# Tuning a nanobody against ribosomal RNA methyltransferase H

The starting design is a nanobody, a single antibody domain with three binding loops, CDR1 to CDR3. It has no reliably predicted resting place on its target, ribosomal RNA large subunit methyltransferase H from Eubacteriaceae.

Target sequence: MNITLLTIEKINKPFIKKGIQEYNKRLSRYCKIKHITLKKIEDIHKNIKNNSYIILVNPKGEMMSSERLGSNIKKMGVQGKSDIVFLIADKEVLDGKEDMHLALTSMEMDSELMLLTLYEQIYRAFTLINNLPYHK

Starting nanobody: DVQLVESGGGVVQPGGSLRLSCVASGYTLKNLYSGWYRQAPGKEREKVAHIYKKKNAYYADSAKGRFTISRDESKNTVYLQMNSLRPEDTAAYYCRARERDIFEQYWGQGTLVTVSS

Computed backbone of the complex, before any changes:
Amino acid sequence: MNITLLTIEKINKPFIKKGIQEYNKRLSRYCKIKHITLKKIEDIHKNIKNNSYIILVNPKGEMMSSERLGSNIKKMGVQGKSDIVFLIADKEVLDGKEDMHLALTSMEMDSELMLLTLYEQIYRAFTLINNLPYHK
Amino acid sequence: DVQLVESGGGVVQPGGSLRLSCVASGYTLKNLYSGWYRQAPGKEREKVAHIYKKKNAYYADSAKGRFTISRDESKNTVYLQMNSLRPEDTAAYYCRARERDIFEQYWGQGTLVTVSS
Repeated sequence: MNITLLTIEKINKPFIKKGIQEYNKRLSRYCKIKHITLKKIEDIHKNIKNNSYIILVNPKGEMMSSERLGSNIKKMGVQGKSDIVFLIADKEVLDGKEDMHLALTSMEMDSELMLLTLYEQIYRAFTLINNLPYHK
Repeated sequence: DVQLVESGGGVVQPGGSLRLSCVASGYTLKNLYSGWYRQAPGKEREKVAHIYKKKNAYYADSAKGRFTISRDESKNTVYLQMNSLRPEDTAAYYCRARERDIFEQYWGQGTLVTVSS
């Protein structure tokens, strides 16, 4: 399974970088995951394949439980839909092309912290998929 | 299982109107995020409109002001009213549904719309 996390803003905070490195390490056994900072919004299409499942992430989206997120990702893997793209962006930058609009929270949050939170939730989803204890 | 069946496609002259229907079975439409997509030959599938709950409609720029999405929960049906049709609206039109908080999408088989003089 390939998971790409797209952000528009550069990651500047050292604790965010370290946290992302830790989750990249933990996730490497479950999926191929990468984060890309876009230089321009127009560059989105360079990171999206024709069959990618596109998820827009911001507070205006639909919320769900960690269990539901895990179930959704598991079902996509079983169906051979192995390319997921999460875009952390403010609003309708995709011009309605997203397949899903997800909210991790209804609260406004710093984009770097949103990215780290998304990494944590993806890791949690894979622990649920594999019936493993969440490793803190 | 959710099944979606589209109807209402056909051949129409420029400036004409068509009403597409999508009947859902296996689920109540009340719980579905519903939308219309289209695909012209040689092009990628594109969103035309979607509706979530009775009031929350979205339209692509190409559809604004000409197309109206609506639903009738008593008939488990989603509609796309297409007015002022143009040759560039020629495409296969697909109904899409997704349950809230579920990634899986359900698609109909499509209905063909041809706008020609």

All structures and binding effects here are computed and would need experiments to confirm them. Residues are numbered sequentially along each chain, not by an antibody scheme. Each candidate makes a replacement in the parent, the best nanobody so far.

## 1. Asp101Asn

Is Asp101Asn, in CDR3, expected to enhance or reduce affinity?

Result: It is expected to enhance it.

The binder now settles into a defined pose. Asn101 uses its backbone to hydrogen-bond with target Glu62 and Asn72, bonds to the backbone of target Met63, and rests against Met64. Removing a negative charge near the target's acidic Glu62 probably relieves repulsion. This candidate becomes the parent.

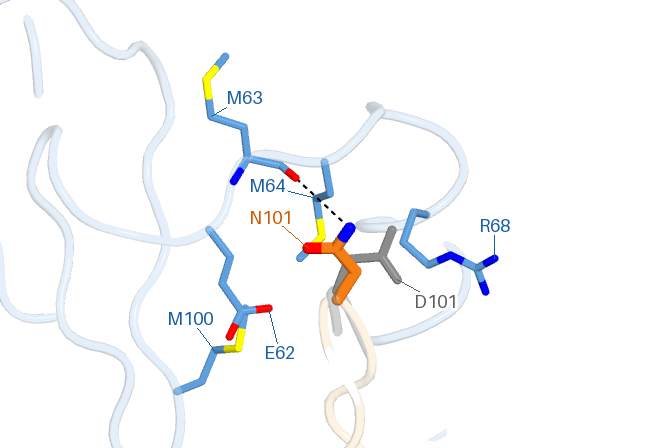
Asp101Asn beside target Glu62, Met63 and Met64, with the old side chain gray, the new one orange and target residues blue. In every panel, a dashed line is a polar contact in that particular model; the text follows the consensus of the predictions, so the two can differ.

## 2. Phe103Asp

True or false: with Phe103Asp, in CDR3, the binder is predicted to bind less well than the parent.

Result: True, and by a wide margin.

The parent's Phe103 nestles among target Tyr53, Ile55, Leu69, Asn72, Met76 and Met100, while its backbone hydrogen-bonds to Tyr53 and Asn72. With aspartate, no dependable pose remains. A small, charged group is probably costly to bury in this largely hydrophobic pocket.

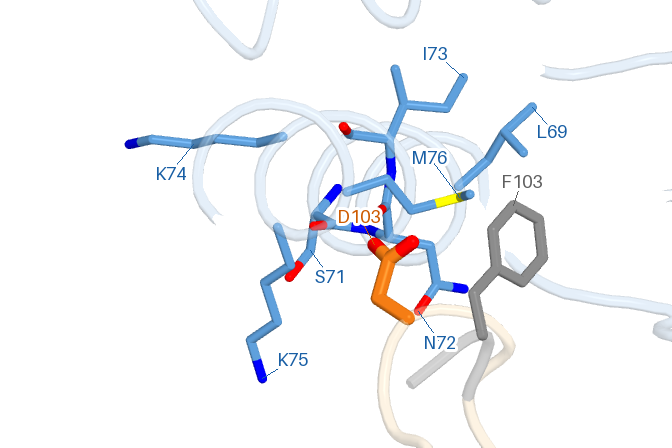
Phe103Asp overlaid on the parent's pose, near target Leu69, Asn72 and Met76.

## 3. Arg98Trp

Is the Arg98Trp candidate, changed in CDR3, predicted to bind more strongly?

Result: No, it appears to bind far more weakly.

Arg98 forms a salt bridge with target Glu62, hydrogen-bonds to the backbone of target Asp99 and touches Met100. Tryptophan is bulky and uncharged, so it cannot supply the salt bridge, which may be why the pose becomes uncertain.

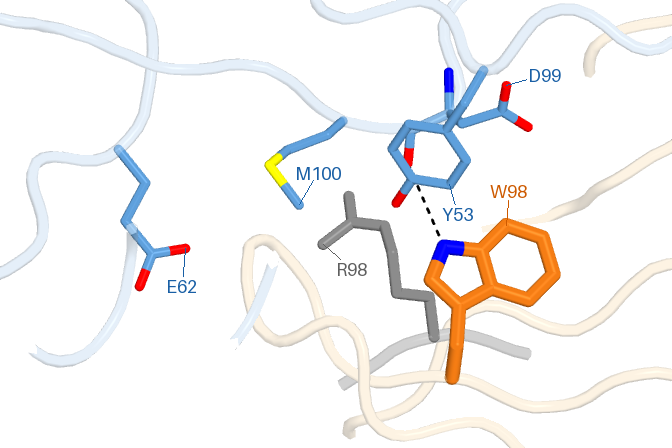
Arg98Trp with target Tyr53, Glu62, Asp99 and Met100.

## 4. Phe103Leu

Following Phe103Leu, how does predicted binding compare with the parent's?

Result: It is much worse.

Leucine is hydrophobic, yet the binder finds no clear placement. The pocket around target Tyr53, Leu69 and Met76 seems to need the size or flat shape of a ring as well.

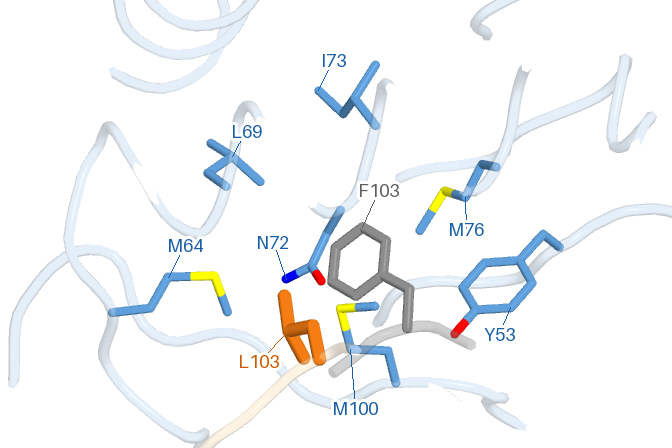
Phe103Leu among target Tyr53, Leu69, Met76 and Met100.

## 5. Tyr52His

Would Tyr52His, in CDR2, change how the binder is predicted to bind?

Result: Yes, it is expected to bind more weakly.

Tyr52 only grazes target Glu62, but with the smaller histidine ring the pose is no longer well defined. So light a contact does not explain the loss.

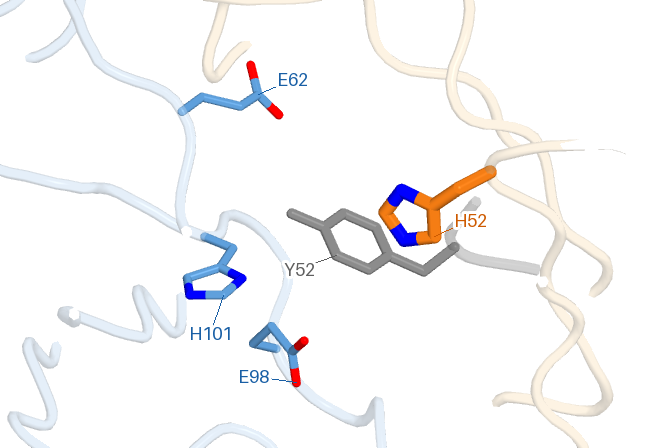
Tyr52His near target Glu62, Glu98 and His101.

## 6. Tyr52Asn

What's the verdict on Tyr52Asn?

Result: Very unfavourable, with much weaker predicted binding.

Asparagine removes the ring altogether, and the placement is again uncertain. Both replacements suggest that tyrosine's bulk matters, perhaps by supporting neighbouring loops, though its brush with target Glu62 cannot show this.

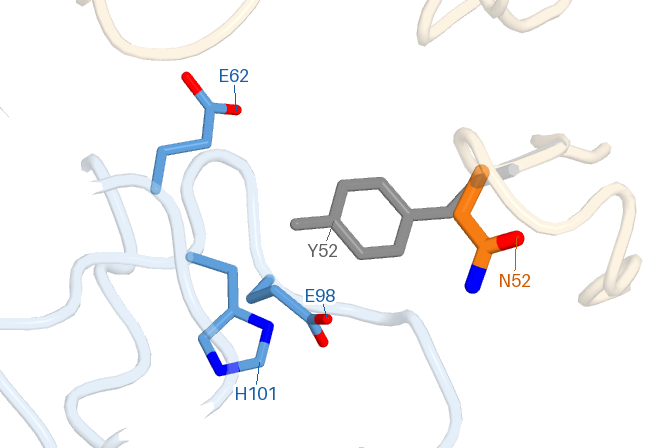
Tyr52Asn overlaid on the parent's pose, near target Glu62, Glu98 and His101.

## 7. His50Lys

Is His50Lys, in CDR2, expected to raise or lower affinity?

Result: It is expected to raise it.

His50 hydrogen-bonds to the backbone of target Gly96 and lies against Gly96 and Lys97. Lys50 keeps the Gly96 contacts, gives up Lys97, and reaches target Glu98 with both a salt bridge and a hydrogen bond to its backbone. A long, positive side chain plausibly suits this acidic loop.

Elsewhere, binder Tyr58 trades contact with target Lys97 for a hydrogen bond to Lys91. Binder Lys64 pairs with target Asp95, and binder Arg96 bonds to the backbone of target Asp99. This candidate becomes the parent.

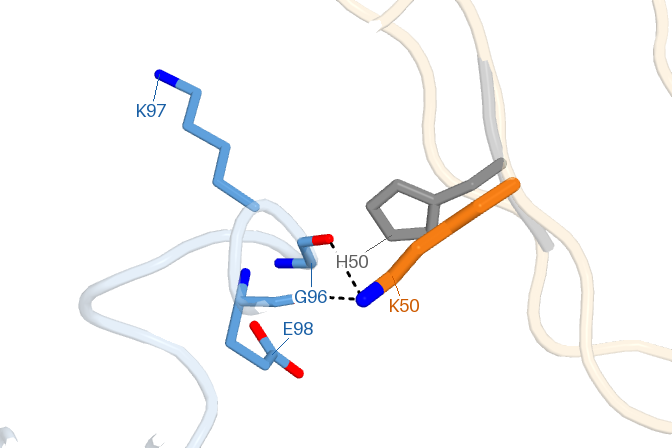
His50Lys beside target Gly96, Lys97 and Glu98.

## 8. Phe103Thr

True or false: with Phe103Thr, predicted binding falls below the parent's.

Result: True, far below.

No convincing pose emerges. Threonine is short and partly polar, and probably leaves empty much of the space that phenylalanine fills between target Tyr53, Leu69 and Met76.

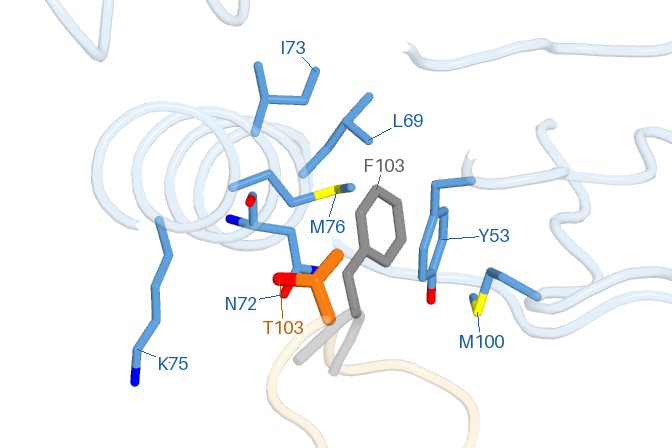
Phe103Thr overlaid on the parent's pose, among target Tyr53, Leu69, Asn72 and Met76.

## 9. Tyr58Arg

Is the Tyr58Arg candidate, changed in CDR2, predicted to bind more strongly?

Result: No, it appears comparable.

Tyr58 hydrogen-bonds to target Lys91 and leans on Asp95 and Gly96. Arginine exchanges these contacts for a salt bridge with Asp95, while binder Lys47 loses its bond to the backbone of target Lys97. Gains and losses seem to cancel, and Tyr58 stays.

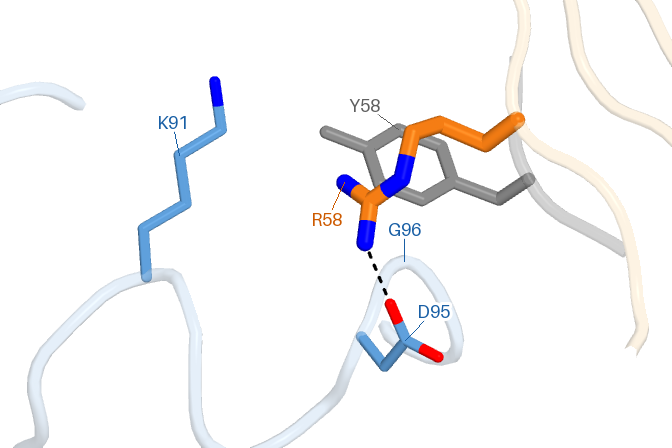
Tyr58Arg with target Lys91, Asp95 and Gly96.

## 10. Tyr58Trp

Following Tyr58Trp, how does the binder compare with the parent?

Result: It is predicted to bind about as well.

Tryptophan still lies against target Asp95 and Gly96 but lacks the hydrogen bond to Lys91. Since arginine also does without it, that bond appears dispensable. The parent is unchanged.

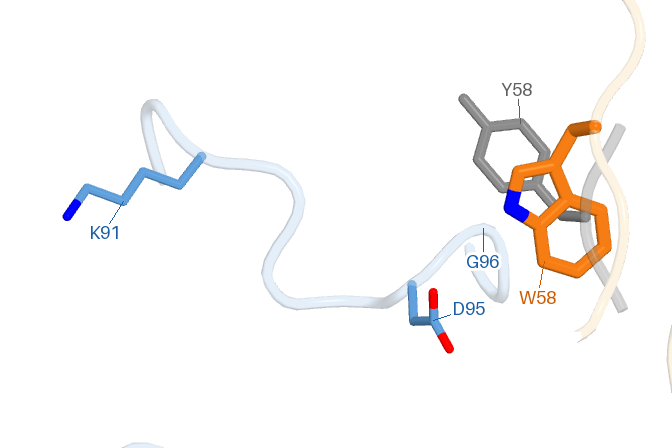
Tyr58Trp with target Lys91, Asp95 and Gly96.

## 11. Tyr33Pro

Would Tyr33Pro, in CDR1, make any difference to predicted binding?

Result: Yes, it becomes far weaker.

Tyr33 presses against target Glu62 and hydrogen-bonds to it. With proline, the binder has no settled position. Proline removes the aromatic ring and hydroxyl and also constrains the backbone, so lost contact and a distorted loop are both possible causes.

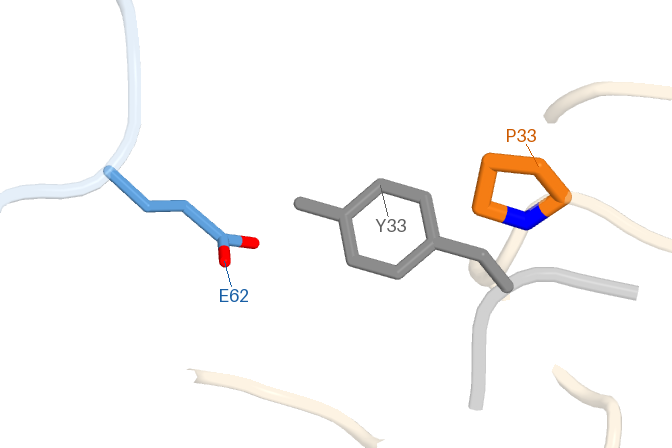
Tyr33Pro next to target Glu62.

## 12. Phe103Tyr

What's the verdict on Phe103Tyr?

Result: Unfavourable, with weaker predicted binding.

The setback is smaller than with aspartate, leucine or threonine, but the pose is still unreliable. Tyrosine keeps the ring and adds a hydroxyl, which may find no partner among the target's hydrophobic side chains.

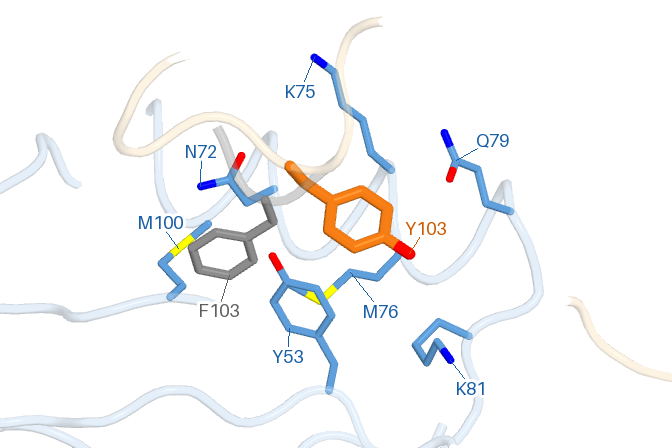
Phe103Tyr near target Tyr53, Asn72, Met76 and Met100.

## 13. Arg100Gln

Is Arg100Gln, in CDR3, expected to strengthen or weaken binding?

Result: It is expected to do neither.

Both side chains rest against target Glu62 without a salt bridge, so the positive charge here seems unnecessary. Binder Gln105 gains contact with target Asp99, while binder Tyr58 and Lys64 lose their bonds to target Lys91 and Asp95, respectively. Arg100 is kept.

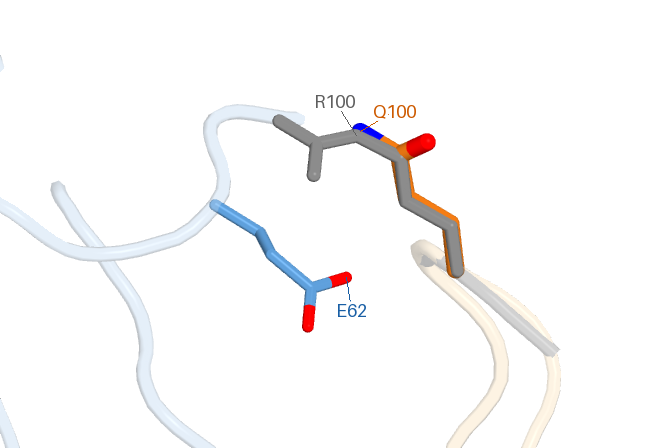
Arg100Gln beside target Glu62.

## 14. Phe103Trp

True or false: with Phe103Trp, the binder is predicted to bind less well than the parent.

Result: False; it is expected to bind about as well.

Tryptophan preserves phenylalanine's backbone hydrogen bonds and packing, and extends to target Ile73 and Phe86. Meanwhile, binder Arg96 loses its bond to the backbone of target Asp99. The pocket apparently accepts a larger, mostly nonpolar ring system without rewarding it, so Phe103 stays.

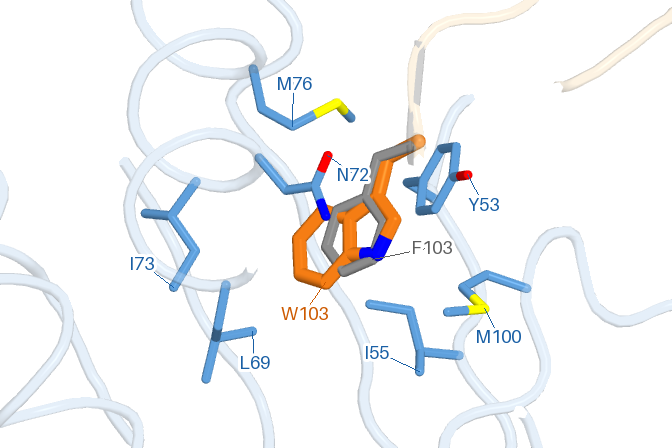
Phe103Trp among target Tyr53, Ile55, Leu69, Ile73 and Met76.

## 15. Glu104Lys

Is the Glu104Lys candidate, changed in CDR3, predicted to bind more strongly?

Result: No, it appears to bind much more weakly.

Glu104 forms a salt bridge with target Lys75 and both touches and hydrogen-bonds to Gln79, on the same helix. Reversing the charge probably turns attraction to Lys75 into repulsion, and the defined pose disappears.

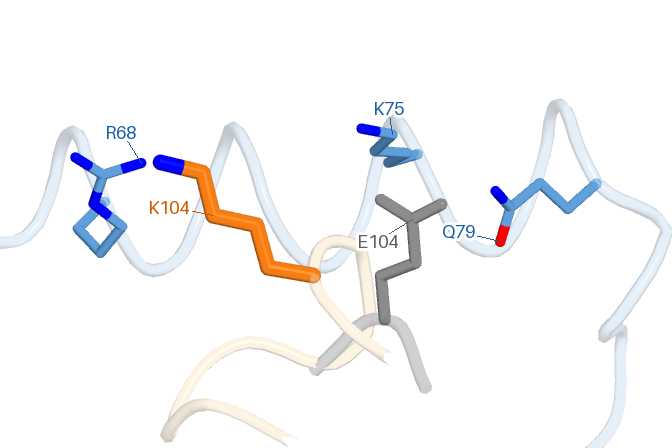
Glu104Lys overlaid on the parent's pose, near target Arg68, Lys75 and Gln79.

## 16. Phe103Leu

Following Phe103Leu, now in a parent carrying Lys50, how does predicted binding compare?

Result: It is far worse than the parent's.

As in candidate 4, leucine yields no trustworthy pose. The contacts gained with Lys50 apparently cannot make up for losing the ring from the target's pocket.

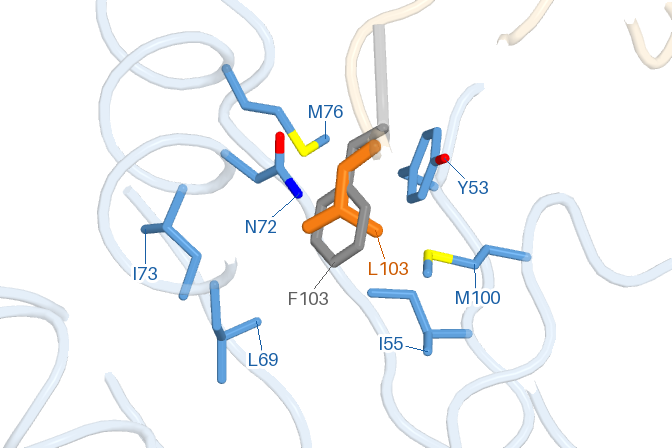
Phe103Leu among target Tyr53, Ile55, Leu69 and Met76.

## 17. Gln105Tyr

Would Gln105Tyr, in CDR3, alter predicted binding?

Result: Yes, it becomes far stronger.

Gln105 simply rests on target Tyr53. Tyr105 keeps that contact, also lies against target Asp99, and hydrogen-bonds to the Asp99 backbone. A broad ring tipped with a hydroxyl probably suits a site offering both an aromatic neighbour and a backbone partner.

Binder Phe103 now also touches target Met64. The predicted gain comes despite binder Tyr33 losing its hydrogen bond to target Glu62, Arg96 its bond to the target's Asp99 backbone, and Arg98 its contact with target Met100. This candidate becomes the parent.

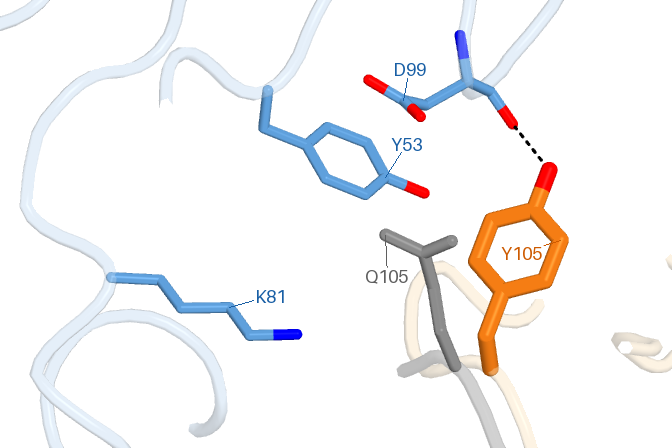
Gln105Tyr with target Tyr53, Lys81 and Asp99.

## 18. Leu29Asn

What's the verdict on Leu29Asn, in CDR1?

Result: Neutral, with predicted binding essentially unchanged.

Neither leucine nor asparagine makes lasting contact with the target, which probably explains why the change in polarity matters so little. Leu29 is kept.

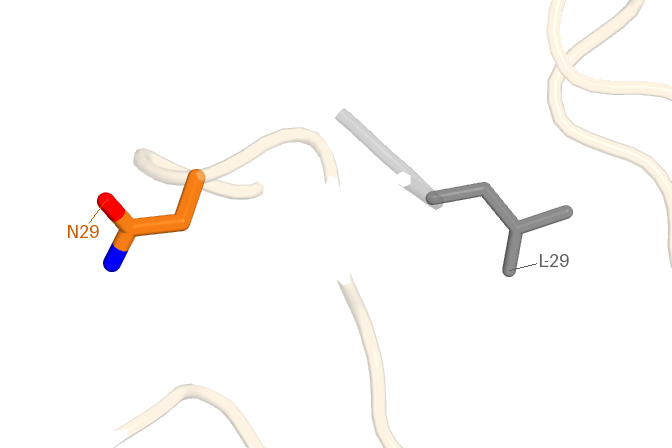
Leu29Asn with the parent overlaid on the new pose, and no target residue close enough to draw.

## The resulting design

The best design is candidate 17, carrying His50Lys+Asp101Asn+Gln105Tyr. It is predicted to bind far better than the starting nanobody, with moderate confidence in the modelled interface.

Final sequence: DVQLVESGGGVVQPGGSLRLSCVASGYTLKNLYSGWYRQAPGKEREKVAKIYKKKNAYYADSAKGRFTISRDESKNTVYLQMNSLRPEDTAAYYCRARERNIFEYYWGQGTLVTVSS

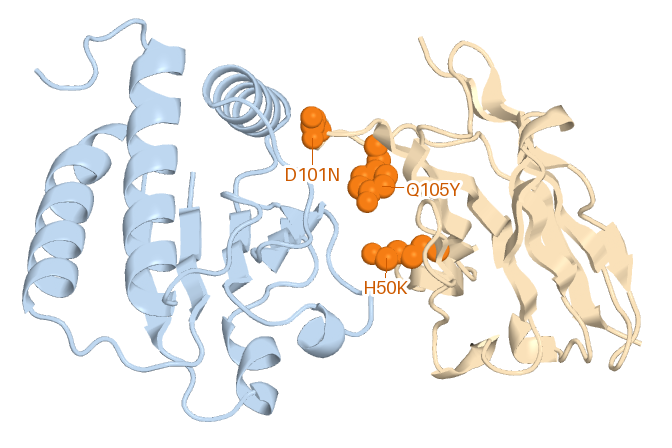
The final complex, with the target pale blue, the binder pale orange and side chains that differ from the start as orange spheres.

## What this target wants from a binder

The predictions favour an interface carried mainly by CDR3. Binder position 103 needs a large, mostly nonpolar aromatic, phenylalanine or tryptophan, for the pocket lined by target Tyr53, Ile55, Leu69, Met76 and Met100. Beside it, tyrosine at 105 spans target Tyr53 and Asp99, and neutral asparagine is preferred to aspartate at 101, near target Glu62.

Around this core, the models favour matching the local charge. Binder Arg98 pairs with target Glu62, and binder Lys50 reaches the acidic loop, bonding in the final model to the backbone of target Gly96 and Glu98. Binder Glu104 suits the helix bearing target Lys75 and Gln79, although only its Gln79 contacts persist in that model.

Tyrosines at binder positions 33 and 52 are worth keeping: in the final model, the first rests on target Glu62 and the second hydrogen-bonds to target Glu98. Positions 29, 58 and 100 tolerate the replacements tried.

The predictions argue against smaller or hydroxyl-bearing side chains at binder position 103, tryptophan at 98, a positive charge at 104, proline at 33, and shrinking Tyr52, even where a contact looks slight.